Swapping antibody side chains against a ribonuclease P protein

The target is the protein component of ribonuclease P, the enzyme that trims precursor tRNAs, from a bacterium of the Parcubacteria group.

Target sequence: MLNKKERLTKKEFDRFFSSGRRFHSPLFTLIHSQETSFHGAVVVGKKVFKRAVDRNRLRRRLYNILYRLSRESEQSGVYIILTKPQAGMVSFDELKKALESLVTQSLKTRT

Starting antibody Fv: VH: QVQLQESGPGLVKPSQTLSLTCSFSGFDFSEMFQAVGWIRQPSGKGLEWLAHIFSSGATRYNPSLKSRLTISKDTSKNQVSLKITSVTAADTAVYFCAHRDKADLYLDYWGQGTLVTVSS VL: DIQMTQSTSSLSASVGDRVTITCRASQSLINDVNWYQQKPGKAVKLLIYYASMLESGVPSRFSGSGSGTDYTLTISSLQQEDFATYFCQQHYGTPLTFGQGTKLEIK

Predicted starting complex, target first:
């Protein structure tokens, strides 16, 4: 996986995983923290897809959605996306809509 | 393939510190998103989550017990330890360690448990 | 704290029976519920994760269902090895909390 400027290190991930506010849906859990810069992490476990190539493909596609959302709304902050196993059982269009809805929900409660 | 084994003192006197060790194999604790936690069960009662530690050394504690708990790791020995200070009879329980898949999601592998009795 | 309530502490059944064990959460969990099997002297075993997903190696007679505040574990045809204590557990919030357990006993 190529390193991105906007990805979280292991220490950063564990810090924000612990301190962030959780937003829940049937396909994802979003952990959001207020910060001055944009950072994201996407976790896709073996219970979503057995093969690493499939997990990495989904991870890249979900990162692209998160990146696009951050650009369109000029938003900052840390976004950790935990992918639930049910995400492997639905179409990508359903995943995209679910993730977009969840991110939008997190913005309503940012204060 | 993943295996965890608890070890502890069996008997501890009130006001002392209880020390527990979890030895494990079958996963690489240095990998991102790995965690090991402690759960206890008093006789005839339900399960109570105590703490987790991540590969980075980050920790999470049950807020009701946080002031008395310390979880630590020794990655060179594949061990995680829990200390509970100022024990009372209420700390008598079977203590389990368990592996957590992707941090907080599930406790997919557990040890067999070790009984600790707090008695004068 | 999110409370998980298993209103039935003990349940008697015979081999071959269909058994349902229930768990109620103090708030909606959006399927962030796991089920575990506990037998004396043995490691606790994960059966069901995310309310309805069967763990690898668990017999298909086990199933989970539910949503919101109400969740169930079902054993479709009880076997001798299924006599155990069953716990629900939520991972929606911190601290992680468990139901009190339901002991399934032979009739």
């Amino acid at each position: 996986m190529l390193n991105k400027k906007e990805r979280l290190t292991k220490k950063e991930f564990d810090r924000f995983f612990s301190s962030g506010r959780r937003f829940h849906s049937p396909l994802f859990t979003l952990i959001h923290s207020q910060e001055t810069s944009f950072h994201g992490a996407v976790v896709v476990g073996k219970k979503v897809f057995k093969r690493a190539v499939d997990r990495n493909r989904l991870r890249r596609r979900l990162y692209n959605i998160l990146y696009r959302l951050s650009r369109e709304s000029e938003q900052s902050g840390v976004y950790i996306i935990l992918t639930k196993p049910q995400a492997g059982m639905v179409s990508f269009d359903e995943l995209k809509k679910a993730l977009e809805s969840l991110v939008t929900q997190s913005l309503k409660t940012r204060t | 393939q993943v295996q965890l084994q608890e070890s502890g003192p069996g008997l501890v006197k009130p006001s002392q510190t209880l020390s527990l060790t979890c030895s494990f194999s079958g996963f690489d604790f240095s990998e991102m998103f790995q965690a090991v936690g402690w759960i206890r069960q008093p006789s005839g009662k339900g399960l109570e989550w105590l703490a987790h530690i991540f590969s980075s050394g980050a920790t999470r504690y049950n807020p009701s017990l946080k002031s008395r708990l310390t979880i630590s790791k020794d990655t060179s020995k594949n061990q995680v330890s829990l200390k509970i200070t100022s024990v009372t009879a209420a700390d008598t329980a079977v203590y389990f360690c368990a592996h957590r898949d992707k941090a907080d999601l599930y406790l997919d592998y557990w040890g067999q448990g070790t009984l600790v009795t707090v008695s004068s | 704290d999110i409370q998980m309530t298993q209103s039935t502490s003990s349940l008697s059944a015979s081999v071959g029976d269909r058994v349902t064990i229930t768990c109620r959460a103090s708030q909606s969990l959006i399927n962030d519920v796991n089920w575990y099997q506990q037998k004396p002297g043995k490691a606790v075993k994960l059966l069901i994760y995310y309310a309805s997903m069967l763990e690898s190696g668990v017999p298909s007679r086990f199933s989970g269902s539910g949503s919101g505040t109400d969740y169930t574990l079902t054993i479709s045809s009880l076997q001798q090895e299924d006599f155990a204590t069953y716990f629900c557990q939520q991972h929606y919030g911190t601290p992680l909390t468990f139901g009190q357990g339901t002991k399934l006993e032979i009739k």

The site on the target spans a helix bearing K10, F13, D14 and F17, strand residues including H24, V43 and L82, a loop around K47, and the neighbors K84 and P85. It mixes hydrophobic surface with plenty of positive charge.

Antibody residues are marked heavy or light and numbered sequentially along each chain; unmarked residues belong to the target. Every structure and binding outcome here is computed, and none is measured. Each trial is compared with the baseline, the best design so far.

1. Does swapping D to G at light position 32 retain, exceed or fall short of the baseline's binding? It is predicted to fall far short. Light D32, in CDR-L1, forms a hydrogen bond with target H24 and a salt bridge with K84. Glycine has no side chain to do either job, which probably explains the loss, although the variant cannot be placed reliably on the target.

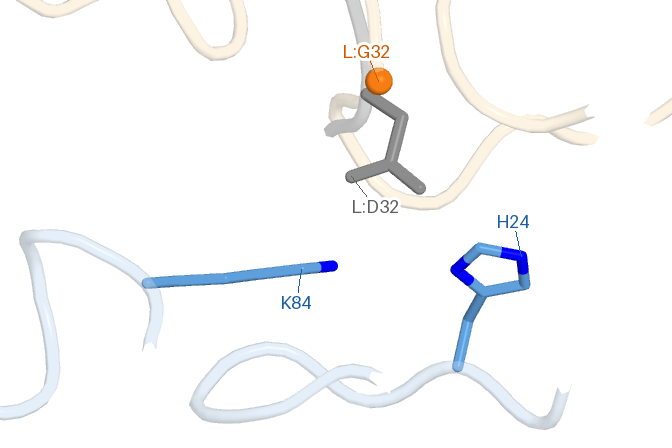
D to G at light position 32, with the old side chain in gray, the new residue in orange, and target H24 and K84 in blue. Here and below, any dashes link polar atoms that lie close in one sampled model; some don't hold up in repeat predictions, and the text doesn't count them.

2. Does S to N at heavy position 56 damage binding? It does; predicted binding suffers badly. This CDR-H2 serine lies against target K10 and D14 and hydrogen bonds to D14. Asparagine is also polar, but its longer amide may not fit where a short hydroxyl does. The variant's binding geometry is too uncertain to check that.

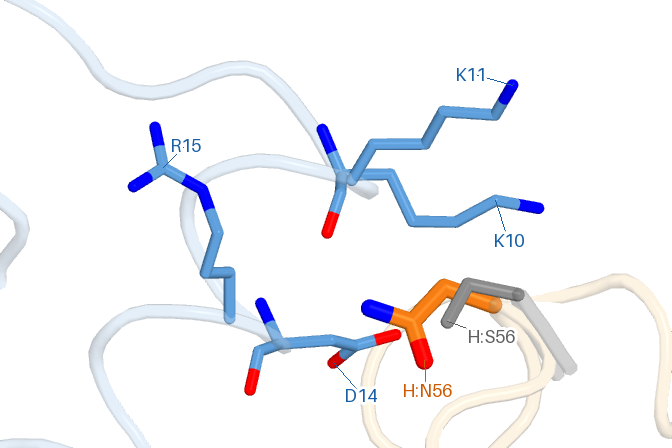
S to N at heavy position 56, overlaid on the baseline's pose beside target K10, K11, D14 and R15.

3. Does the antibody gain or lose affinity with S to Y at heavy position 55? It loses a great deal of predicted affinity. The serine only grazes target K10, so lost contact hardly explains the drop, and no dependable complex emerges for the tyrosine. A large ring might crowd the helix or distort CDR-H2.

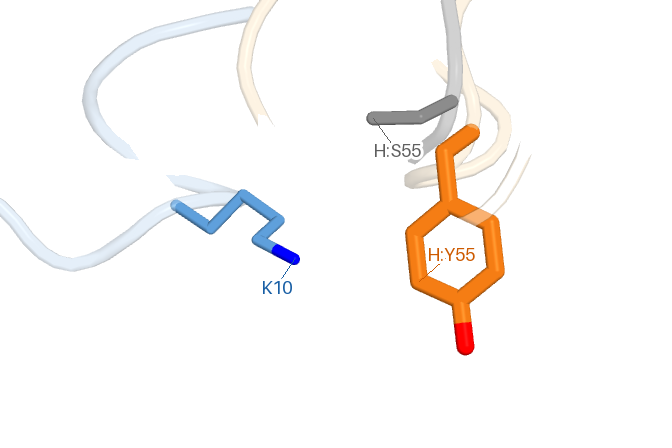
S to Y at heavy position 55, near target K10.

4. What happens to binding with D to I at heavy position 104? It is expected to go down sharply. This CDR-H3 aspartate has no consistent target contact in the baseline, and the variant's placement is unresolved, so the contacts offer no explanation. One possibility is that an acidic side chain supports the loop's shape or complements the positively charged site.

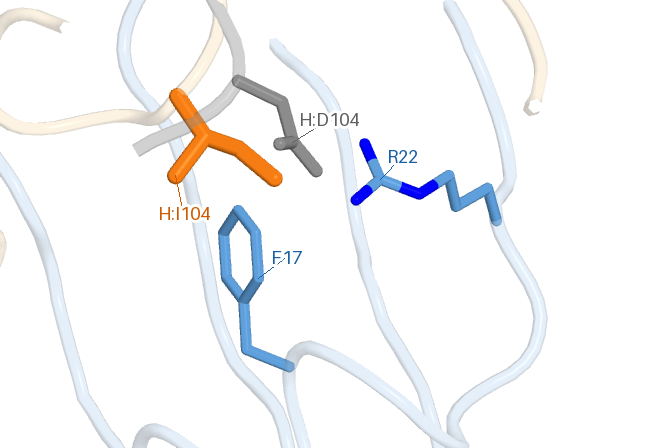
D to I at heavy position 104, with target F17 and R22.

5. Suppose I to F is introduced at light position 30: what happens to binding? It weakens in the prediction. The isoleucine rests against target H24, S25 and P26, while its backbone hydrogen bonds to K84. Phenylalanine keeps the hydrophobic character, so shape is the likelier problem, though there is no trustworthy model of where the ring goes.

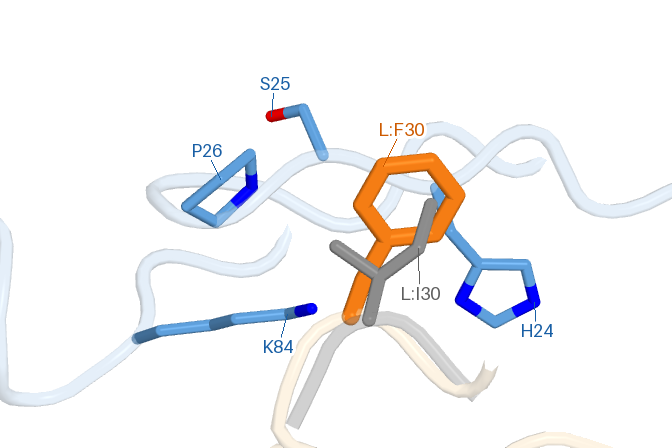
I to F at light position 30, with target H24, S25, P26 and K84.

6. Where does Y to R at light position 50 land relative to the baseline? Far below it in predicted binding. The CDR-L2 tyrosine covers target K84 and P85, whose aliphatic surfaces suit an aromatic ring. Arginine gives up the ring and would bring positive charge near a lysine. Either could hurt, but the variant has no clear binding arrangement to inspect.

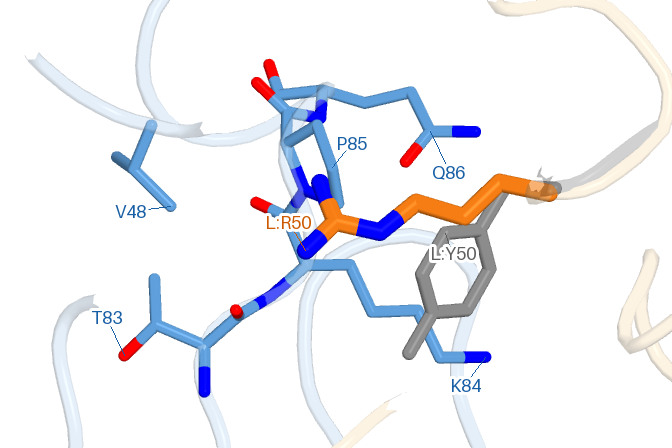
Y to R at light position 50, overlaid on the baseline's pose near target V48, K84 and P85.

7. Does A to I at heavy position 103 match, exceed or fall short of the baseline? Its computed binding falls short by a wide margin. The alanine, in CDR-H3, touches target F17. More hydrophobic bulk can help beside a phenylalanine, but this spot may have room for little beyond a methyl group. How the variant sits remains uncertain.

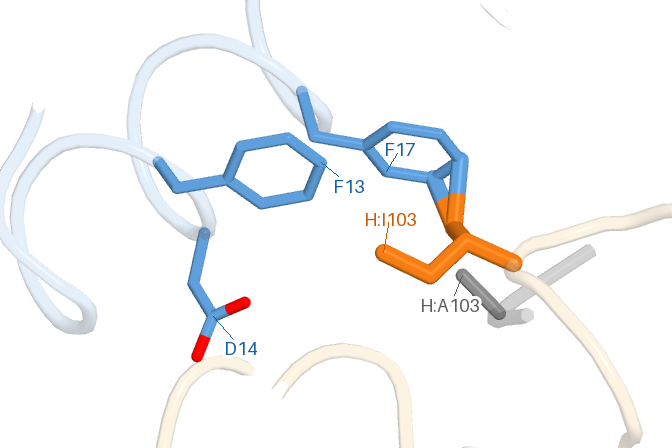
A to I at heavy position 103, with target F13, D14 and F17.

8. Does Y to A at light position 92 harm binding? It does, severely, according to the prediction. This CDR-L3 tyrosine leans on target H24 and hydrogen bonds to it through the backbone. Alanine could in principle keep that bond, yet no convincing complex results, suggesting that the side chain matters too.

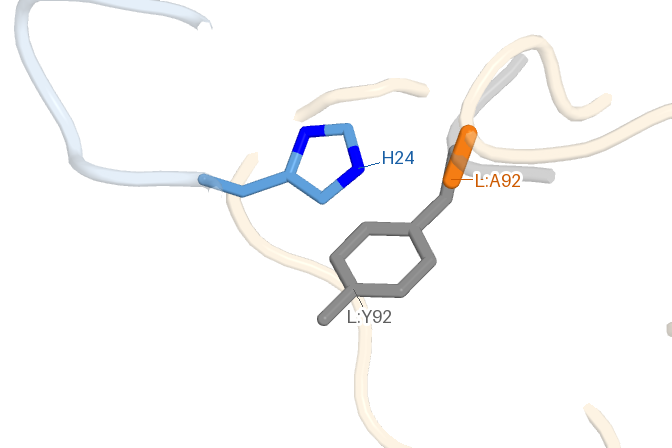
Y to A at light position 92, beside target H24.

9. Is affinity gained or lost by combining S to D at heavy position 30, F to I at heavy position 54, Y to N at heavy position 106 and D to P at light position 32? Predicted affinity drops steeply. In the baseline, the heavy S30 backbone bonds to target K10, heavy F54 meets D14 and F17, heavy Y106 lies against K47, and light D32 engages H24 and K84. The variant's contacts cannot be assigned. Losing light D32 is a plausible contributor, given trial 1, but these swaps cannot be judged separately. The starting design remains the baseline.

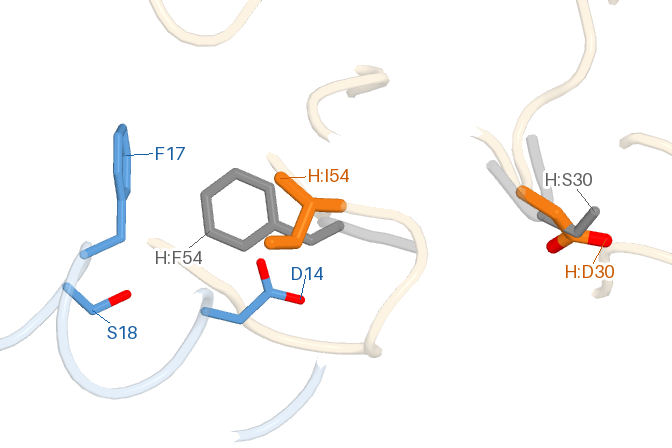
F to I at heavy position 54 and S to D at heavy position 30, overlaid on the baseline's pose with target D14, F17 and S18.

10. What happens to binding with A to V at heavy position 58? It is predicted to go up. Both side chains contact target D14 from CDR-H2, so the partner is unchanged. Valine's extra methyl groups may simply fill the space beside the helix more snugly. Heavy V58 joins the baseline.

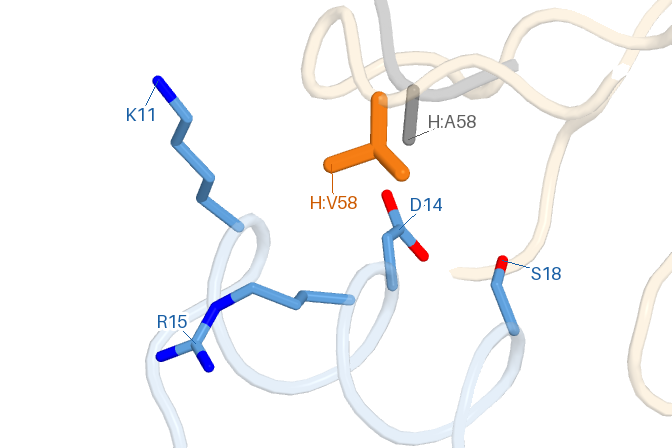
A to V at heavy position 58, with target K11, D14, R15 and S18.

11. Suppose the next swap is F to R at heavy position 54: how does binding respond? It is expected to weaken greatly. Arginine still touches target D14 and F17, as phenylalanine does, and adds a salt bridge to D14. Elsewhere, however, heavy S56 loses contact with K10, and heavy L105 with L82. The new charge pair apparently cannot make up for the fit that the ring supports, and heavy F54 stays.

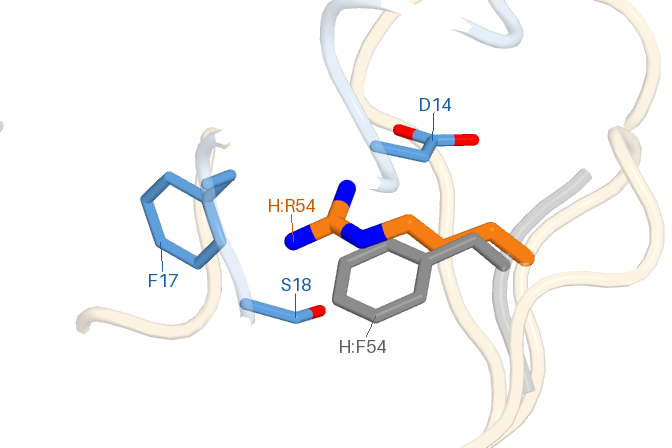
F to R at heavy position 54, with target D14, F17 and S18.

12. Where does L to Q at heavy position 105 land against the baseline? Above it in modelled binding. Leucine and glutamine both reach target F17 and L82, so the contacts do not explain the gain. Glutamine may offer enough carbon for packing while its polar tip better tolerates water. Heavy Q105 is carried forward.

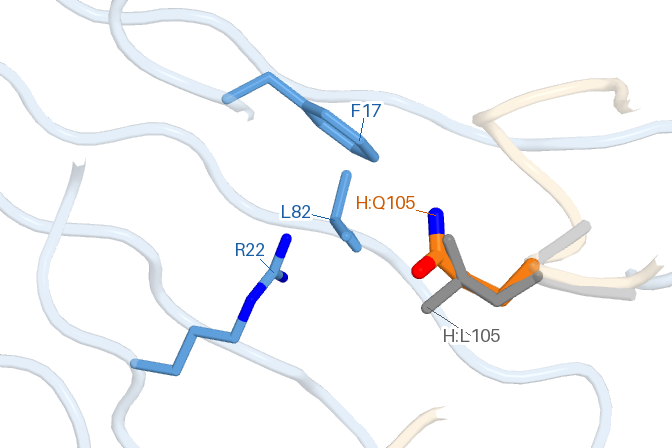
L to Q at heavy position 105, with target F17, R22 and L82.

13. Does Y to R at light position 92 retain, exceed or fall short of the baseline's binding? It falls far short in the prediction, with no well-defined complex. Arginine is large, yet like alanine it fails to substitute for the tyrosine against target H24. Together, the two swaps suggest that bulk alone is insufficient and that the ring is valuable.

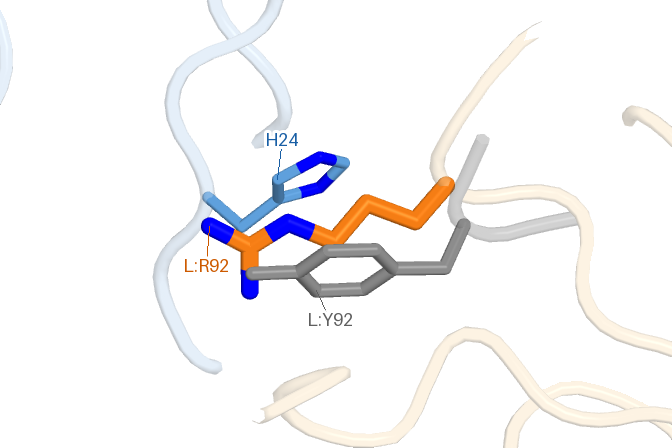
Y to R at light position 92, beside target H24.

14. Does K to I at heavy position 102 damage binding? It doesn't; predicted binding improves greatly. The lysine forms a salt bridge with target D14 and touches F17. Isoleucine gives up the bridge and stays against F17, while heavy D104 gains contact with G45 and a hydrogen bond to the K47 backbone. A hydrophobic side chain probably suits this aromatic patch better than a charge that must shed water, and it may help CDR-H3 settle against the target loop. Heavy I102 enters the baseline.

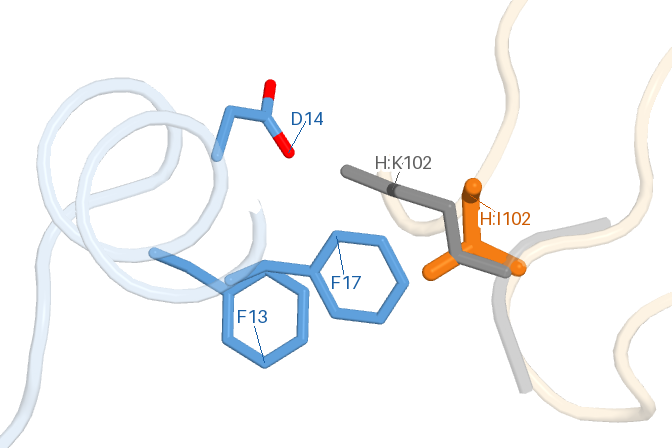
K to I at heavy position 102, with target F13, D14 and F17.

15. Does the antibody gain or lose affinity with S to T at heavy position 30, R to Q at heavy position 60, Y to T at heavy position 106 and M to N at light position 53? It gains predicted affinity. Heavy T30 keeps the backbone bond to target K10. Heavy Q60 touches S18 as the arginine does, without the positive charge that sits near R22 in the starting design. Heavy T106 only brushes K47, where tyrosine makes fuller contact, while light N53 sits more firmly against P85 than methionine does. Elsewhere, light D32 recovers its hydrogen bond to H24, and heavy Q105 shifts its contact from F17 toward L82. Reduced repulsion may help, but no single swap can take the credit. All four are kept.

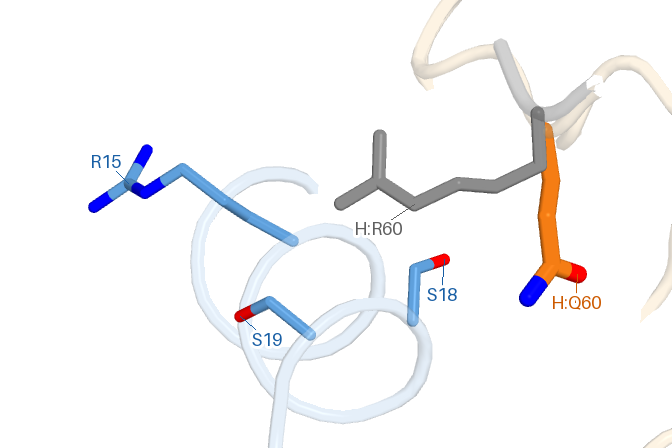
R to Q at heavy position 60, with target R15, S18 and S19.

The best design overall comes from trial 15. It carries heavy T30, V58, Q60, I102, Q105 and T106 together with light N53. Its interface is modelled with confidence, and its predicted binding is far better than that of the starting design.

Final sequence: VH: QVQLQESGPGLVKPSQTLSLTCSFSGFDFTEMFQAVGWIRQPSGKGLEWLAHIFSSGVTQYNPSLKSRLTISKDTSKNQVSLKITSVTAADTAVYFCAHRDIADQTLDYWGQGTLVTVSS VL: DIQMTQSTSSLSASVGDRVTITCRASQSLINDVNWYQQKPGKAVKLLIYYASNLESGVPSRFSGSGSGTDYTLTISSLQQEDFATYFCQQHYGTPLTFGQGTKLEIK

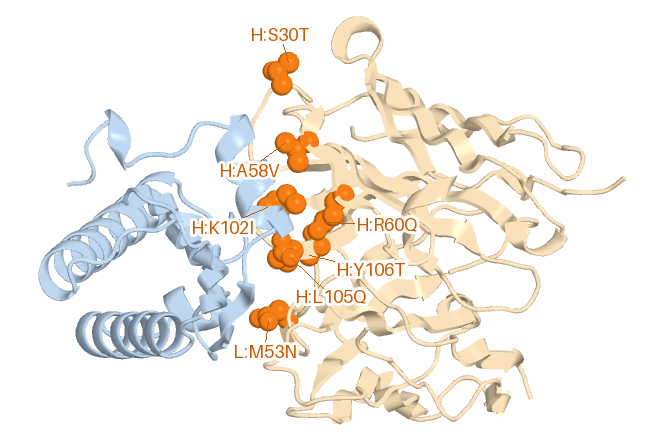
The whole final complex, with the target in pale blue, the antibody in pale orange, and side chains that differ from the start as orange spheres.

So what does this target want from a binder? Along its helix, the predictions favor hydrophobic cover for F13 and F17, supplied by heavy M32, F33, F54 and I102, with a compact valine at heavy position 58. They favor small residues at heavy positions 55, 56 and 103, including a serine at 56 to hydrogen bond with target D14. In CDR-H3, they prefer heavy D104 facing the backbone of target K46 and K47, and a polar heavy Q105 beside L82.

On the light chain, the favored pattern pairs acids with lysines and sets tyrosines against nearby surfaces. Light D32 meets target K84 and H24, light Y50 covers K84 and P85, and light Y92 and I30 lie against H24. Light E55 and Y49 also engage target K47, though neither is varied here.

The predictions argue against enlarging the small heavy-chain residues at 55, 56 and 103, removing the aspartates at light 32 or heavy 104, and putting arginine in place of heavy F54, light Y50 or light Y92. They also caution against chasing a salt bridge to target D14: at both heavy 54 and heavy 102, the hydrophobic side chain is predicted to bind far better than the charged one.